Scientist: The target is a bacterial histidine kinase: MKEQPNLNYIKELAGDDIDFENRFIAIVKEEFPVEKDTYVGYIEQELPRAASEIVHKLKHKFNILSMEGAYKFAVTYEERLREGNTEMDMDFRKILETIETYLKTI

The starting antibody Fv, numbered sequentially along each chain, is: VH: QVQLVQSGAEVKKPGASVKVSCKASGYTDNYYFFNWMRQAPGQGLEWMGWILVYINIGKYADKFQGRVTFTLDTSISTAYMELSRLRSDDTAVYYCARAELFGRPFDYWGQGTLVTVSS VL: DVVMTQSPLSLPVTLGQPASISCRSSQSLDNSQFGTYLHWYLQKPGQSPQLLIYKVSNRFSGVPDRFSGSGSGTDFTLKISRVEAEDVGVYYCMQSLGLRWTFGQGTKLEIK

Here is the predicted structure of the unmutated complex.
């Protein structure tokens, strides 16, 4: 079974501070869809270097959502994109879709 | 390259407040904390708290809760630490330092700001 | 709060000899998802502290390979394989688990 996003890191950092937790979640929910759409757009325009800059932002959200494996995948993919290599796109989009679905449930 | 530059030394009387600035340069994202530490003469390092730039919320060590406030001015990449109701035992060098959200805590430190509290 | 205890607090060493500094935490610093939240710093005389090693064993950029870190749970060690004159200063361990971060008391390394 694939790694699943969760709030473990955010909750660990926030402790019992609900305002901290809610603010963190709200920002992630606001930013992720825009960054996902921007990534897809750059790939479809065949702009891998621009896509690498968005992957840089997205990988941090993977860590925020406790997805260490996805983060490591994205670090590698970011470098491949700087070299013009988009071969990891299909697997990367699967990660993005998993996160998108999760964010709608919280 | 990441750099943190702090405001200059200050001399204050007991009961006053001090506000130390820490200007950051060379960053590419907001996924980090500004941390504040102090070091009294001849003593070790003491953590005062952090402010997470990404969400603009700070956390304070219990000892300083109610006396310290961290703020950000993201337009000039600057963090501030304000310590109120100063006492003579607040005399110390105050440091800011960066911590990555998921990695290297305090990988870059400011040069330190001496705050002297005397009557 | 997590208490960090260093030993020794004073460490005189002959140039070229190894040095070892122990750090013990009052609770485990391990996290199954994010690694172990134990870090080492050096404050040279008259300077700001500088990062040496993060998450137990990762050397920061520019740190010589004579510095190494090890440990897990509550017990951690910083080793210097051959002490050089530039290694003089105060060494701190620090934990960043959760909301409140704490330093050890420091270990002053001197050349004897």
């Amino acid at each position: 079974m694939k790694e699943q996003p969760n709030l473990n890191y955010i909750k660990e950092l926030a402790g019992d501070d609900i305002d901290f937790e809610n603010r963190f979640i709200a920002i992630v929910k606001e930013e992720f869809p825009v960054e996902k759409d921007t990534y897809v757009g750059y790939i479809e325009q065949e702009l891998p270097r621009a896509a690498s800059e968005i992957v840089h932002k997205l990988k941090h959200k993977f860590n925020i959502l406790s997805m260490e494996g996805a983060y490591k995948f994205a670090v590698t993919y970011e470098e491949r994109l700087r070299e013009g290599n988009t071969e990891m796109d299909m697997d990367f989009r699967k990660i993005l879709e998993t996160i998108e679905t999760y964010l709608k449930t919280i | 390259q990441v750099q943190l530059v702090q405001s200059g030394a200050e001399v204050k009387k007991p009961g006053a407040s001090v506000k130390v600035s820490c200007k950051a340069s060379g960053y590419t994202d907001n996924y980090y904390f500004f941390n504040w530490m102090r070091q009294a003469p001849g003593q070790g390092l003491e953590w005062m708290g952090w402010i997470l730039v990404y969400i603009n919320i700070g956390k304070y060590a219990d000892k300083f809760q109610g006396r310290v406030t961290f703020t950000l001015d993201t337009s000039i990449s600057t963090a501030y630490m304000e310590l109120s109701r100063l006492r003579s035992d607040d005399t110390a060098v105050y440091y800011c330092a960066r911590a990555e959200l998921f990695g290297r805590p305090f990988d870059y430190w400011g040069q330190g700001t001496l705050v002297t509290v005397s009557s | 709060d997590v208490v960090m205890t260093q030993s020794p607090l004073s460490l005189p060493v002959t140039l070229g000899q190894p040095a070892s500094i122990s750090c013990r935490s009052s609770q485990s610093l391990d996290n199954s998802q994010f690694g172990t939240y134990l870090h080492w710093y050096l404050q040279k005389p008259g300077q700001s502290p500088q990062l040496l090693i993060y998450k137990v064993s990762n050397r920061f950029s520019g740190v010589p390979d004579r510095f190494s870190g090890s440990g897990s749970g509550t017990d951690f060690t910083l080793k210097i394989s051959r002490v050089e004159a530039e290694d003089v200063g105060v060494y701190y361990c620090m934990q960043s688990l959760g909301l409140r971060w704490t330093f050890g008391q420091g270990t002053k390394l001197e050349i004897k």

Colleague: All structures and binding outcomes here are computed, and none is measured.

Scientist: What does VH Asn56Gln + VL Asn31His do?

Colleague: VH Asn56 has no stable contact, while VL Asn31 hydrogen-bonds to target Glu12. Computed binding is essentially unchanged, so the starting design remains the current lead. The glutamine also stays clear of the target, and the histidine keeps the hydrogen bond while packing against Glu12, which probably makes it an even exchange.

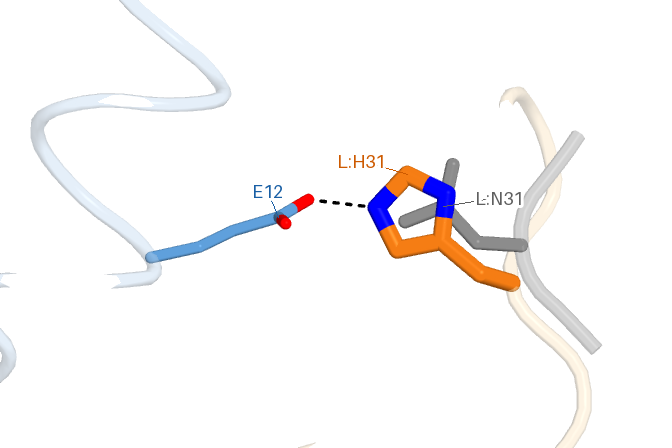
VL Asn31His beside target Glu12, with the old side chain gray, the new one orange and the target blue. The close-ups each come from a single predicted structure, whose polar contacts are dashed; the discussion ignores those that don't recur across predictions.

Scientist: And VH Asp29Glu + VH Ile55Tyr + VL Tyr37Ile + VL Gly98Lys?

Colleague: VH Asp29 hydrogen-bonds to target His56, VH Ile55 rests against target Phe20, Phe24 and Ile27, and both VL residues graze target Glu12. This variant ranks lower. The pose shifts, with the new tyrosine leaving Phe20 and reaching target His60, Lys61 and Ile64. The glutamate gains a salt bridge to target Arg82 but approaches Glu78 and Glu79. Added bulk and charge repulsion may both contribute.

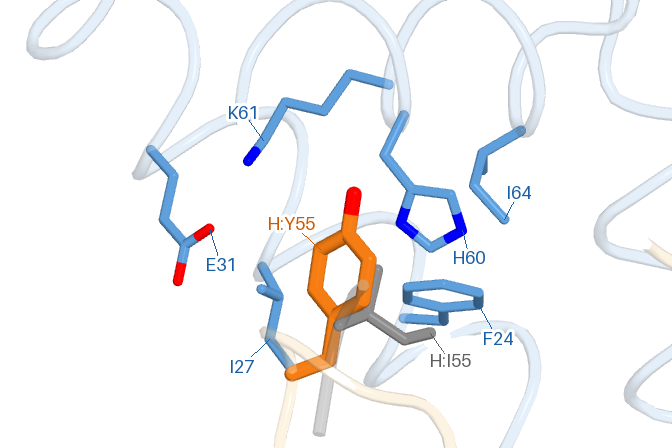
VH Ile55Tyr with target Phe24, Ile27, His60, Lys61 and Ile64, the old binder overlaid on the new pose.

Scientist: What about VH Tyr31Arg + VL Gly98Arg?

Colleague: VH Tyr31 lies against target His60 and Ile64 and hydrogen-bonds to Lys61, while VL Gly98 skims target Glu12 and Leu13. Predicted affinity is far lower. The VH arginine only brushes target Tyr71, and the VL arginine finds no lasting partner. A positive charge near target Lys61 plausibly makes a poor substitute for the ring, though either mutation could be responsible.

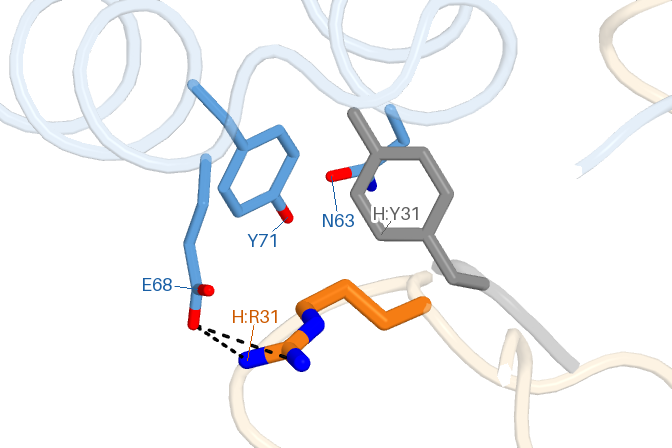
VH Tyr31Arg with target Asn63, Glu68 and Tyr71, the old binder overlaid on the new pose.

Scientist: How does VH Tyr54Arg + VH Ile55Thr fare?

Colleague: Together the original residues cover target Phe20, Phe24 and Ile27, and the tyrosine hydrogen-bonds to target Glu31. Computed binding goes down sharply. No reliable pose emerges, so the new contacts are unknown, but charged and small polar side chains probably suit this hydrophobic patch badly.

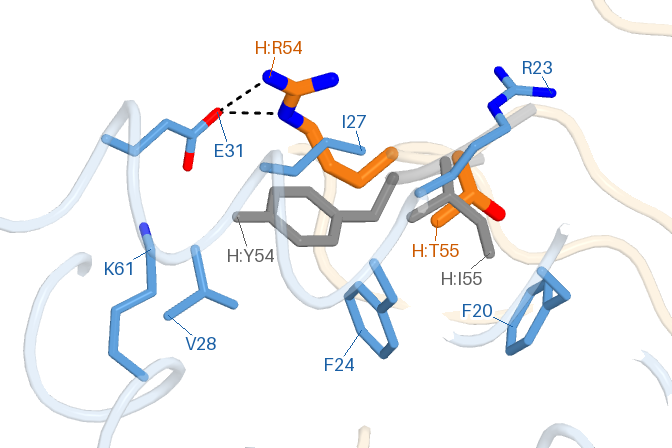
VH Tyr54Arg + VH Ile55Thr with target Phe20, Phe24, Ile27 and Glu31.

Scientist: And VH Tyr31Arg + VH Phe33Leu?

Colleague: The tyrosine contacts target His60, Lys61 and Ile64, and the phenylalanine sits on target Leu13. The pair is expected to hurt greatly, and the binder cannot be placed with confidence. Both variants containing VH Arg31 fall steeply, which casts suspicion on it without isolating it.

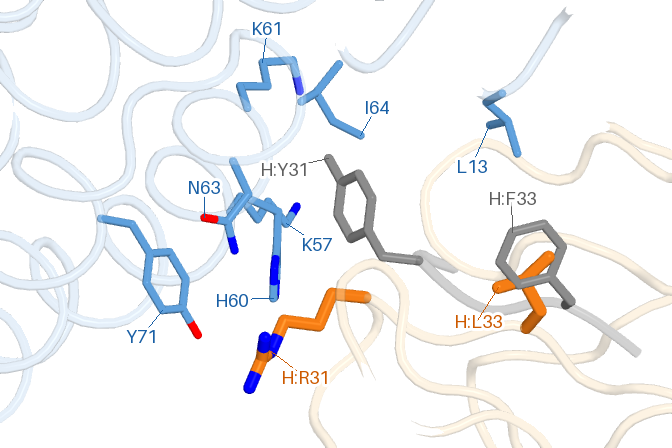
VH Tyr31Arg + VH Phe33Leu with target Leu13, His60, Lys61 and Ile64.

Scientist: What happens with VH Thr28Gly + VL Asn31Arg?

Colleague: VH Thr28 just reaches target His56, and VL Asn31 has its hydrogen bond to target Glu12. The ranking hardly moves. The glycine makes no stable contact and the arginine only grazes Glu12, suggesting that this hydrogen bond is dispensable.

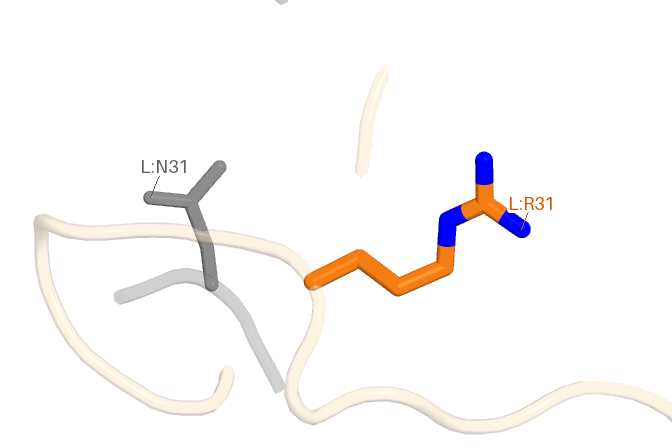
VL Asn31Arg, the old binder overlaid on the new pose, with no target residue near enough to draw.

Scientist: And VH Ile57Leu + VL Asn31Trp?

Colleague: VH Ile57 leans on target Phe20 and Arg23, while VL Asn31 bonds to target Glu12. Predicted affinity is about the same. Leucine keeps both of isoleucine's partners, and tryptophan packs against Glu12 without the hydrogen bond. VL position 31 appears to tolerate very different side chains.

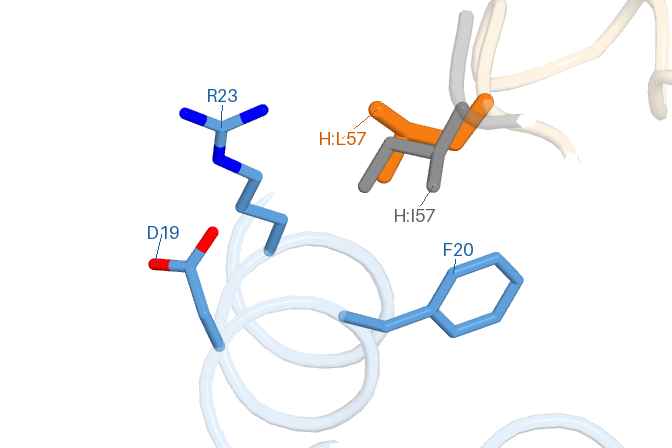
VH Ile57Leu with target Asp19, Phe20 and Arg23.

Scientist: What about VH Tyr31Asn + VH Leu101Ile + VH Phe102His + VL Gly98Ile?

Colleague: All three VH residues meet target Ile64. VH Leu101 and Phe102 also press against target Tyr9, the leucine adding a backbone hydrogen bond, while VL Gly98 makes only glancing contact. The combination is predicted to weaken binding. The pose shifts, VH positions 101 and 102 disengage, and the other two new residues touch only lightly. Losing the hydrophobic cover over Tyr9 and Ile64 is a likely cause.

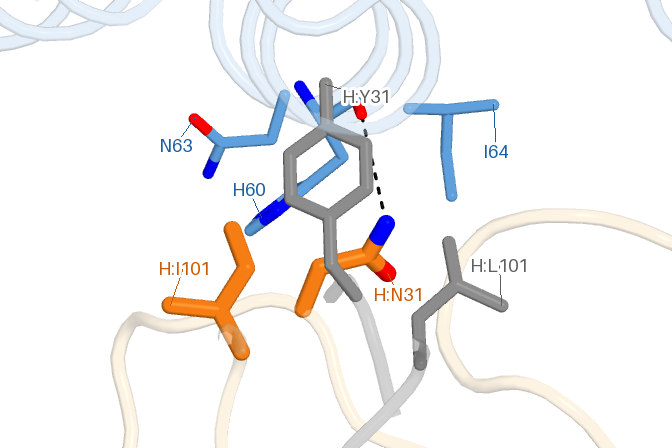
VH Tyr31Asn + VH Leu101Ile with target His60, Asn63 and Ile64, the old binder overlaid on the new pose.

Scientist: How about VH Asp29Gln + VL Asn31His + VL Gln33Ser + VL Gly98Met?

Colleague: The first two original residues hydrogen-bond to target His56 and Glu12, respectively. VL Gln33 brushes target residues including Ser66 and Glu68, and VL Gly98 skims Glu12 and Leu13. Computed binding goes down. Of the new residues, only histidine holds a contact, and VH Lys59 loses its salt bridge to target Asp17. Every variant enlarging VL Gly98 ranks lower, so space may be tight there, but it never changes alone.

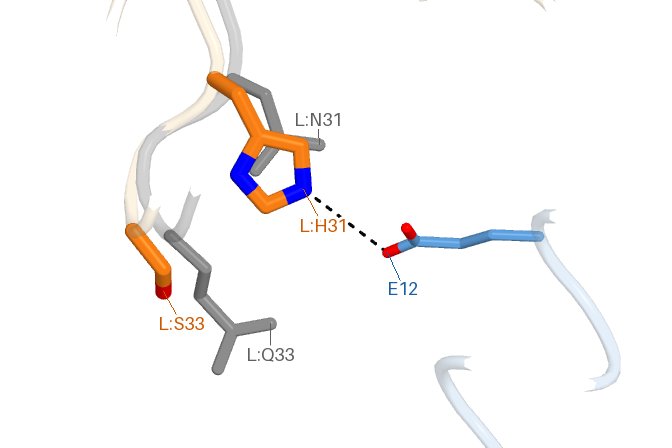
VL Gln33Ser + VL Asn31His with target Glu12, the old binder overlaid on the new pose.

Scientist: And VH Phe33Gln + VL Phe34Ile?

Colleague: The VH ring covers target Leu13, and the VL ring meets target Tyr9 and Ser66. Predicted affinity is lower. Glutamine scarcely reaches Leu13, and isoleucine keeps Tyr9 but loses Ser66. The replacements probably bury less nonpolar surface than the rings do.

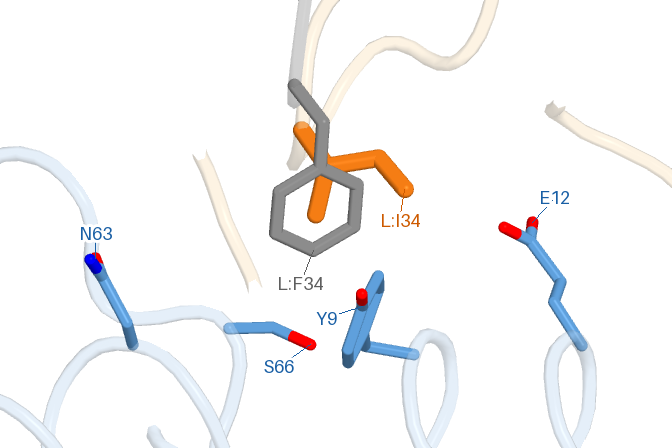
VL Phe34Ile with target Tyr9, Glu12, Asn63 and Ser66.

Scientist: What does VH Tyr31Trp + VH Ile57Met do?

Colleague: The tyrosine contacts target His60, Lys61 and Ile64, and the isoleucine target Phe20 and Arg23. This variant ranks about level with the current lead, still the starting design. Tryptophan gives up the hydrogen bond but packs against the same three residues plus target Phe24, while methionine meets target Asp19 and Phe20. An aromatic ring may matter more than a hydroxyl at VH position 31.

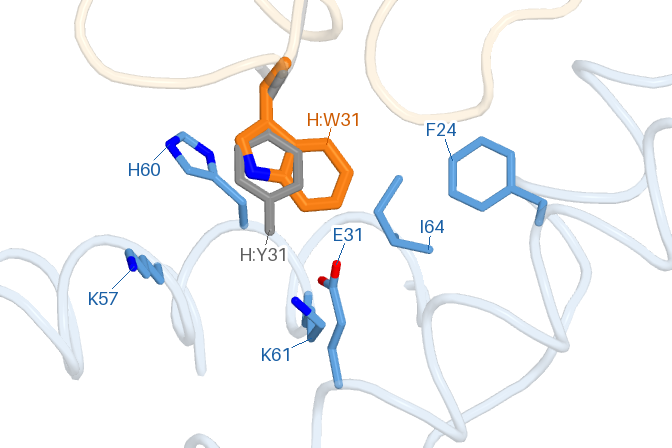
VH Tyr31Trp with target Phe24, His60, Lys61 and Ile64.

Scientist: And VH Phe33Asp + VH Tyr54Glu + VH Ile57Leu + VH Leu101Gly?

Colleague: The original residues span target Tyr9, Leu13, Phe20, Phe24, Ile27 and Ile64. The variant ranks far lower and has no dependable pose. VH Leu57 is tolerated in an earlier variant, so the others are likelier causes: they remove hydrophobic side chains and could put an acid beside target Glu31.

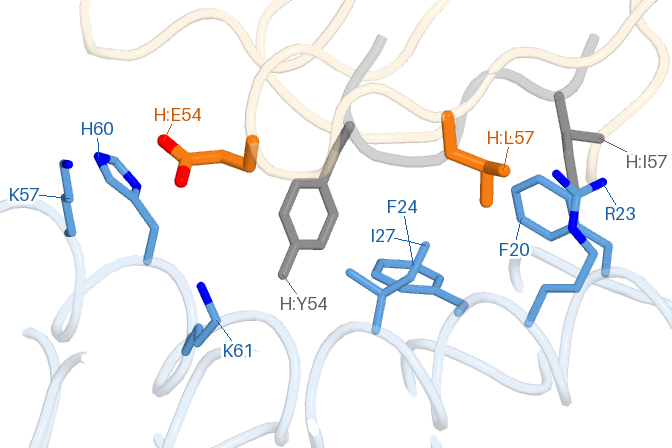
VH Tyr54Glu + VH Ile57Leu with target Phe20, Arg23, Phe24 and Ile27.

Scientist: What about VH Ile57Val + VL Asp30Leu?

Colleague: VH Ile57 rests on target Phe20 and Arg23, while VL Asp30 has no regular partner. Computed binding goes up, and this becomes the current lead. Valine keeps both contacts, and leucine stays off the target. Nearby, VL Ser32 and Gln33 gain hydrogen bonds to target Glu12 and Ser66, respectively, although VH Phe33, Leu52 and Lys59 lose some packing. The VL loop may settle more favorably, but neither mutation can be credited alone.

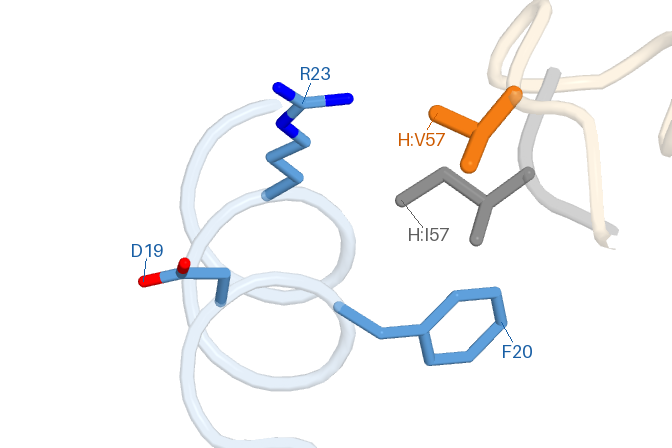
VH Ile57Val with target Asp19, Phe20 and Arg23.

Scientist: On that lead, how does VH Val57Gly + VH Gly58Pro + VL Gln33Met + VL Leu99Gly fare?

Colleague: VH Val57 contacts target Phe20 and Arg23, and VH Gly58 has no stable partner. VL Gln33 bonds to target Ser66, and VL Leu99 lies against target Leu13, Ala14, Asp17 and Phe20. The set is predicted to strengthen binding, so all four join the current lead.

Methionine packs against target Ser66 and Glu68, while the glycines and proline touch only lightly. VH Phe33 and Leu52 regain their packing and VH Lys59 bonds to the backbone of target Ala14, though VH Asp29 and VL Ser32 lose hydrogen bonds. Trimming side chains may let their neighbors seat better, but the contacts do not fully explain the gain.

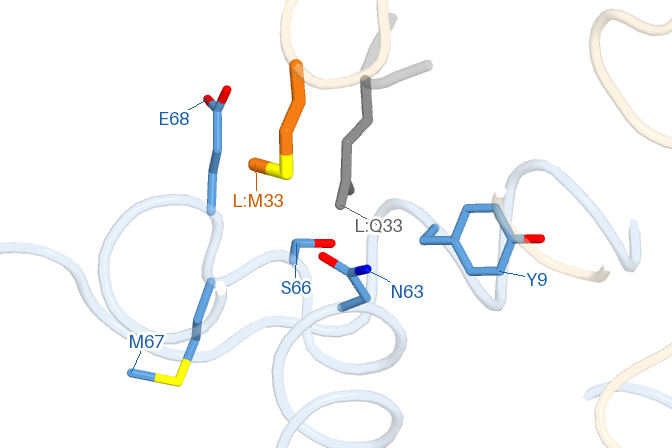
VL Gln33Met with target Tyr9, Asn63, Ser66, Met67 and Glu68.

Scientist: And VH Tyr31Leu + VH Ile55Tyr?

Colleague: In the current lead, VH Tyr31 meets target His60 and bonds to Lys61, while VH Ile55 covers target Phe20, Phe24 and Ile27. Predicted affinity is much lower. Leucine contacts target His60 and Ile64, and the new tyrosine keeps isoleucine's partners and bonds to target Arg23. However, both VH position 31 and VH Tyr54 lose their hydrogen bonds to Lys61, which may explain part of the drop.

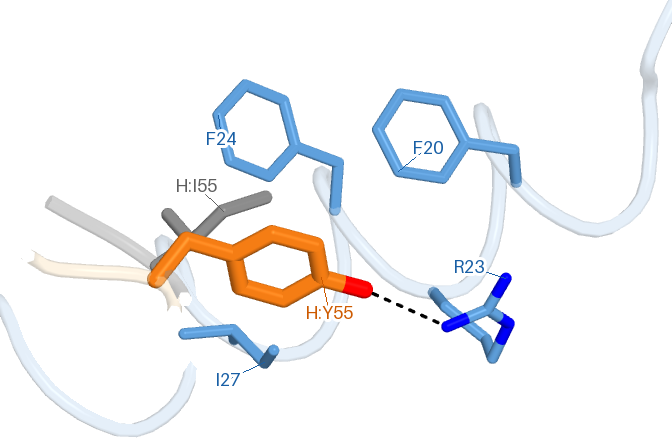
VH Ile55Tyr with target Phe20, Arg23, Phe24 and Ile27, the old binder overlaid on the new pose.

Scientist: Which design ranks highest overall?

Colleague: It carries VH Ile57Gly + VH Gly58Pro + VL Asp30Leu + VL Gln33Met + VL Leu99Gly, ranks far above the start and has a confidently predicted interface. Its sequence is: VH: QVQLVQSGAEVKKPGASVKVSCKASGYTDNYYFFNWMRQAPGQGLEWMGWILVYINGPKYADKFQGRVTFTLDTSISTAYMELSRLRSDDTAVYYCARAELFGRPFDYWGQGTLVTVSS VL: DVVMTQSPLSLPVTLGQPASISCRSSQSLLNSMFGTYLHWYLQKPGQSPQLLIYKVSNRFSGVPDRFSGSGSGTDFTLKISRVEAEDVGVYYCMQSLGGRWTFGQGTKLEIK

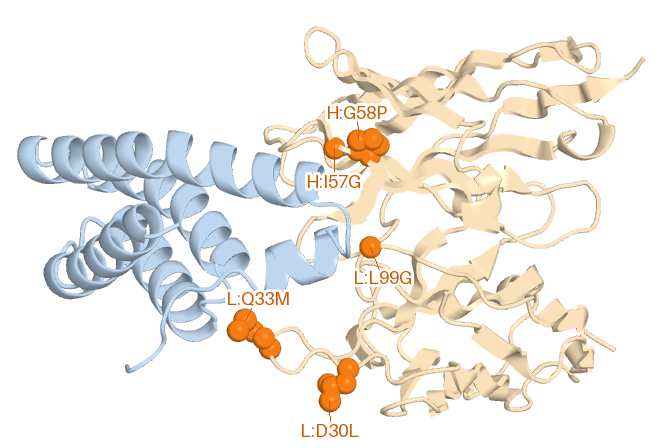
The final complex, with the target pale blue, the binder pale orange and side chains that differ from the start as orange spheres.

Scientist: So what does this target want from a binder?

Colleague: The predictions favor a hydrophobic core edged with hydrogen bonds. VH Trp50, Leu52, Tyr54 and Ile55 cover target Phe20, Phe24 and Ile27, with the tyrosine bonding to target Glu31 and Lys61. Tyrosine or tryptophan suits VH position 31, beside target His60. VH Leu101, VH Phe102 and VL Phe34 surround target Tyr9, and VH Phe33 covers target Leu13.

VL position 31 is permissive, and the best design has glycine at VH 57 and VL 99, proline at VH 58, and nonpolar residues at VL 30 and 33. The predictions disfavor charged or small polar residues in the core, tyrosine at VH 55 and bulk at VL 98. Since every variant combines mutations, these preferences for single positions remain inferences.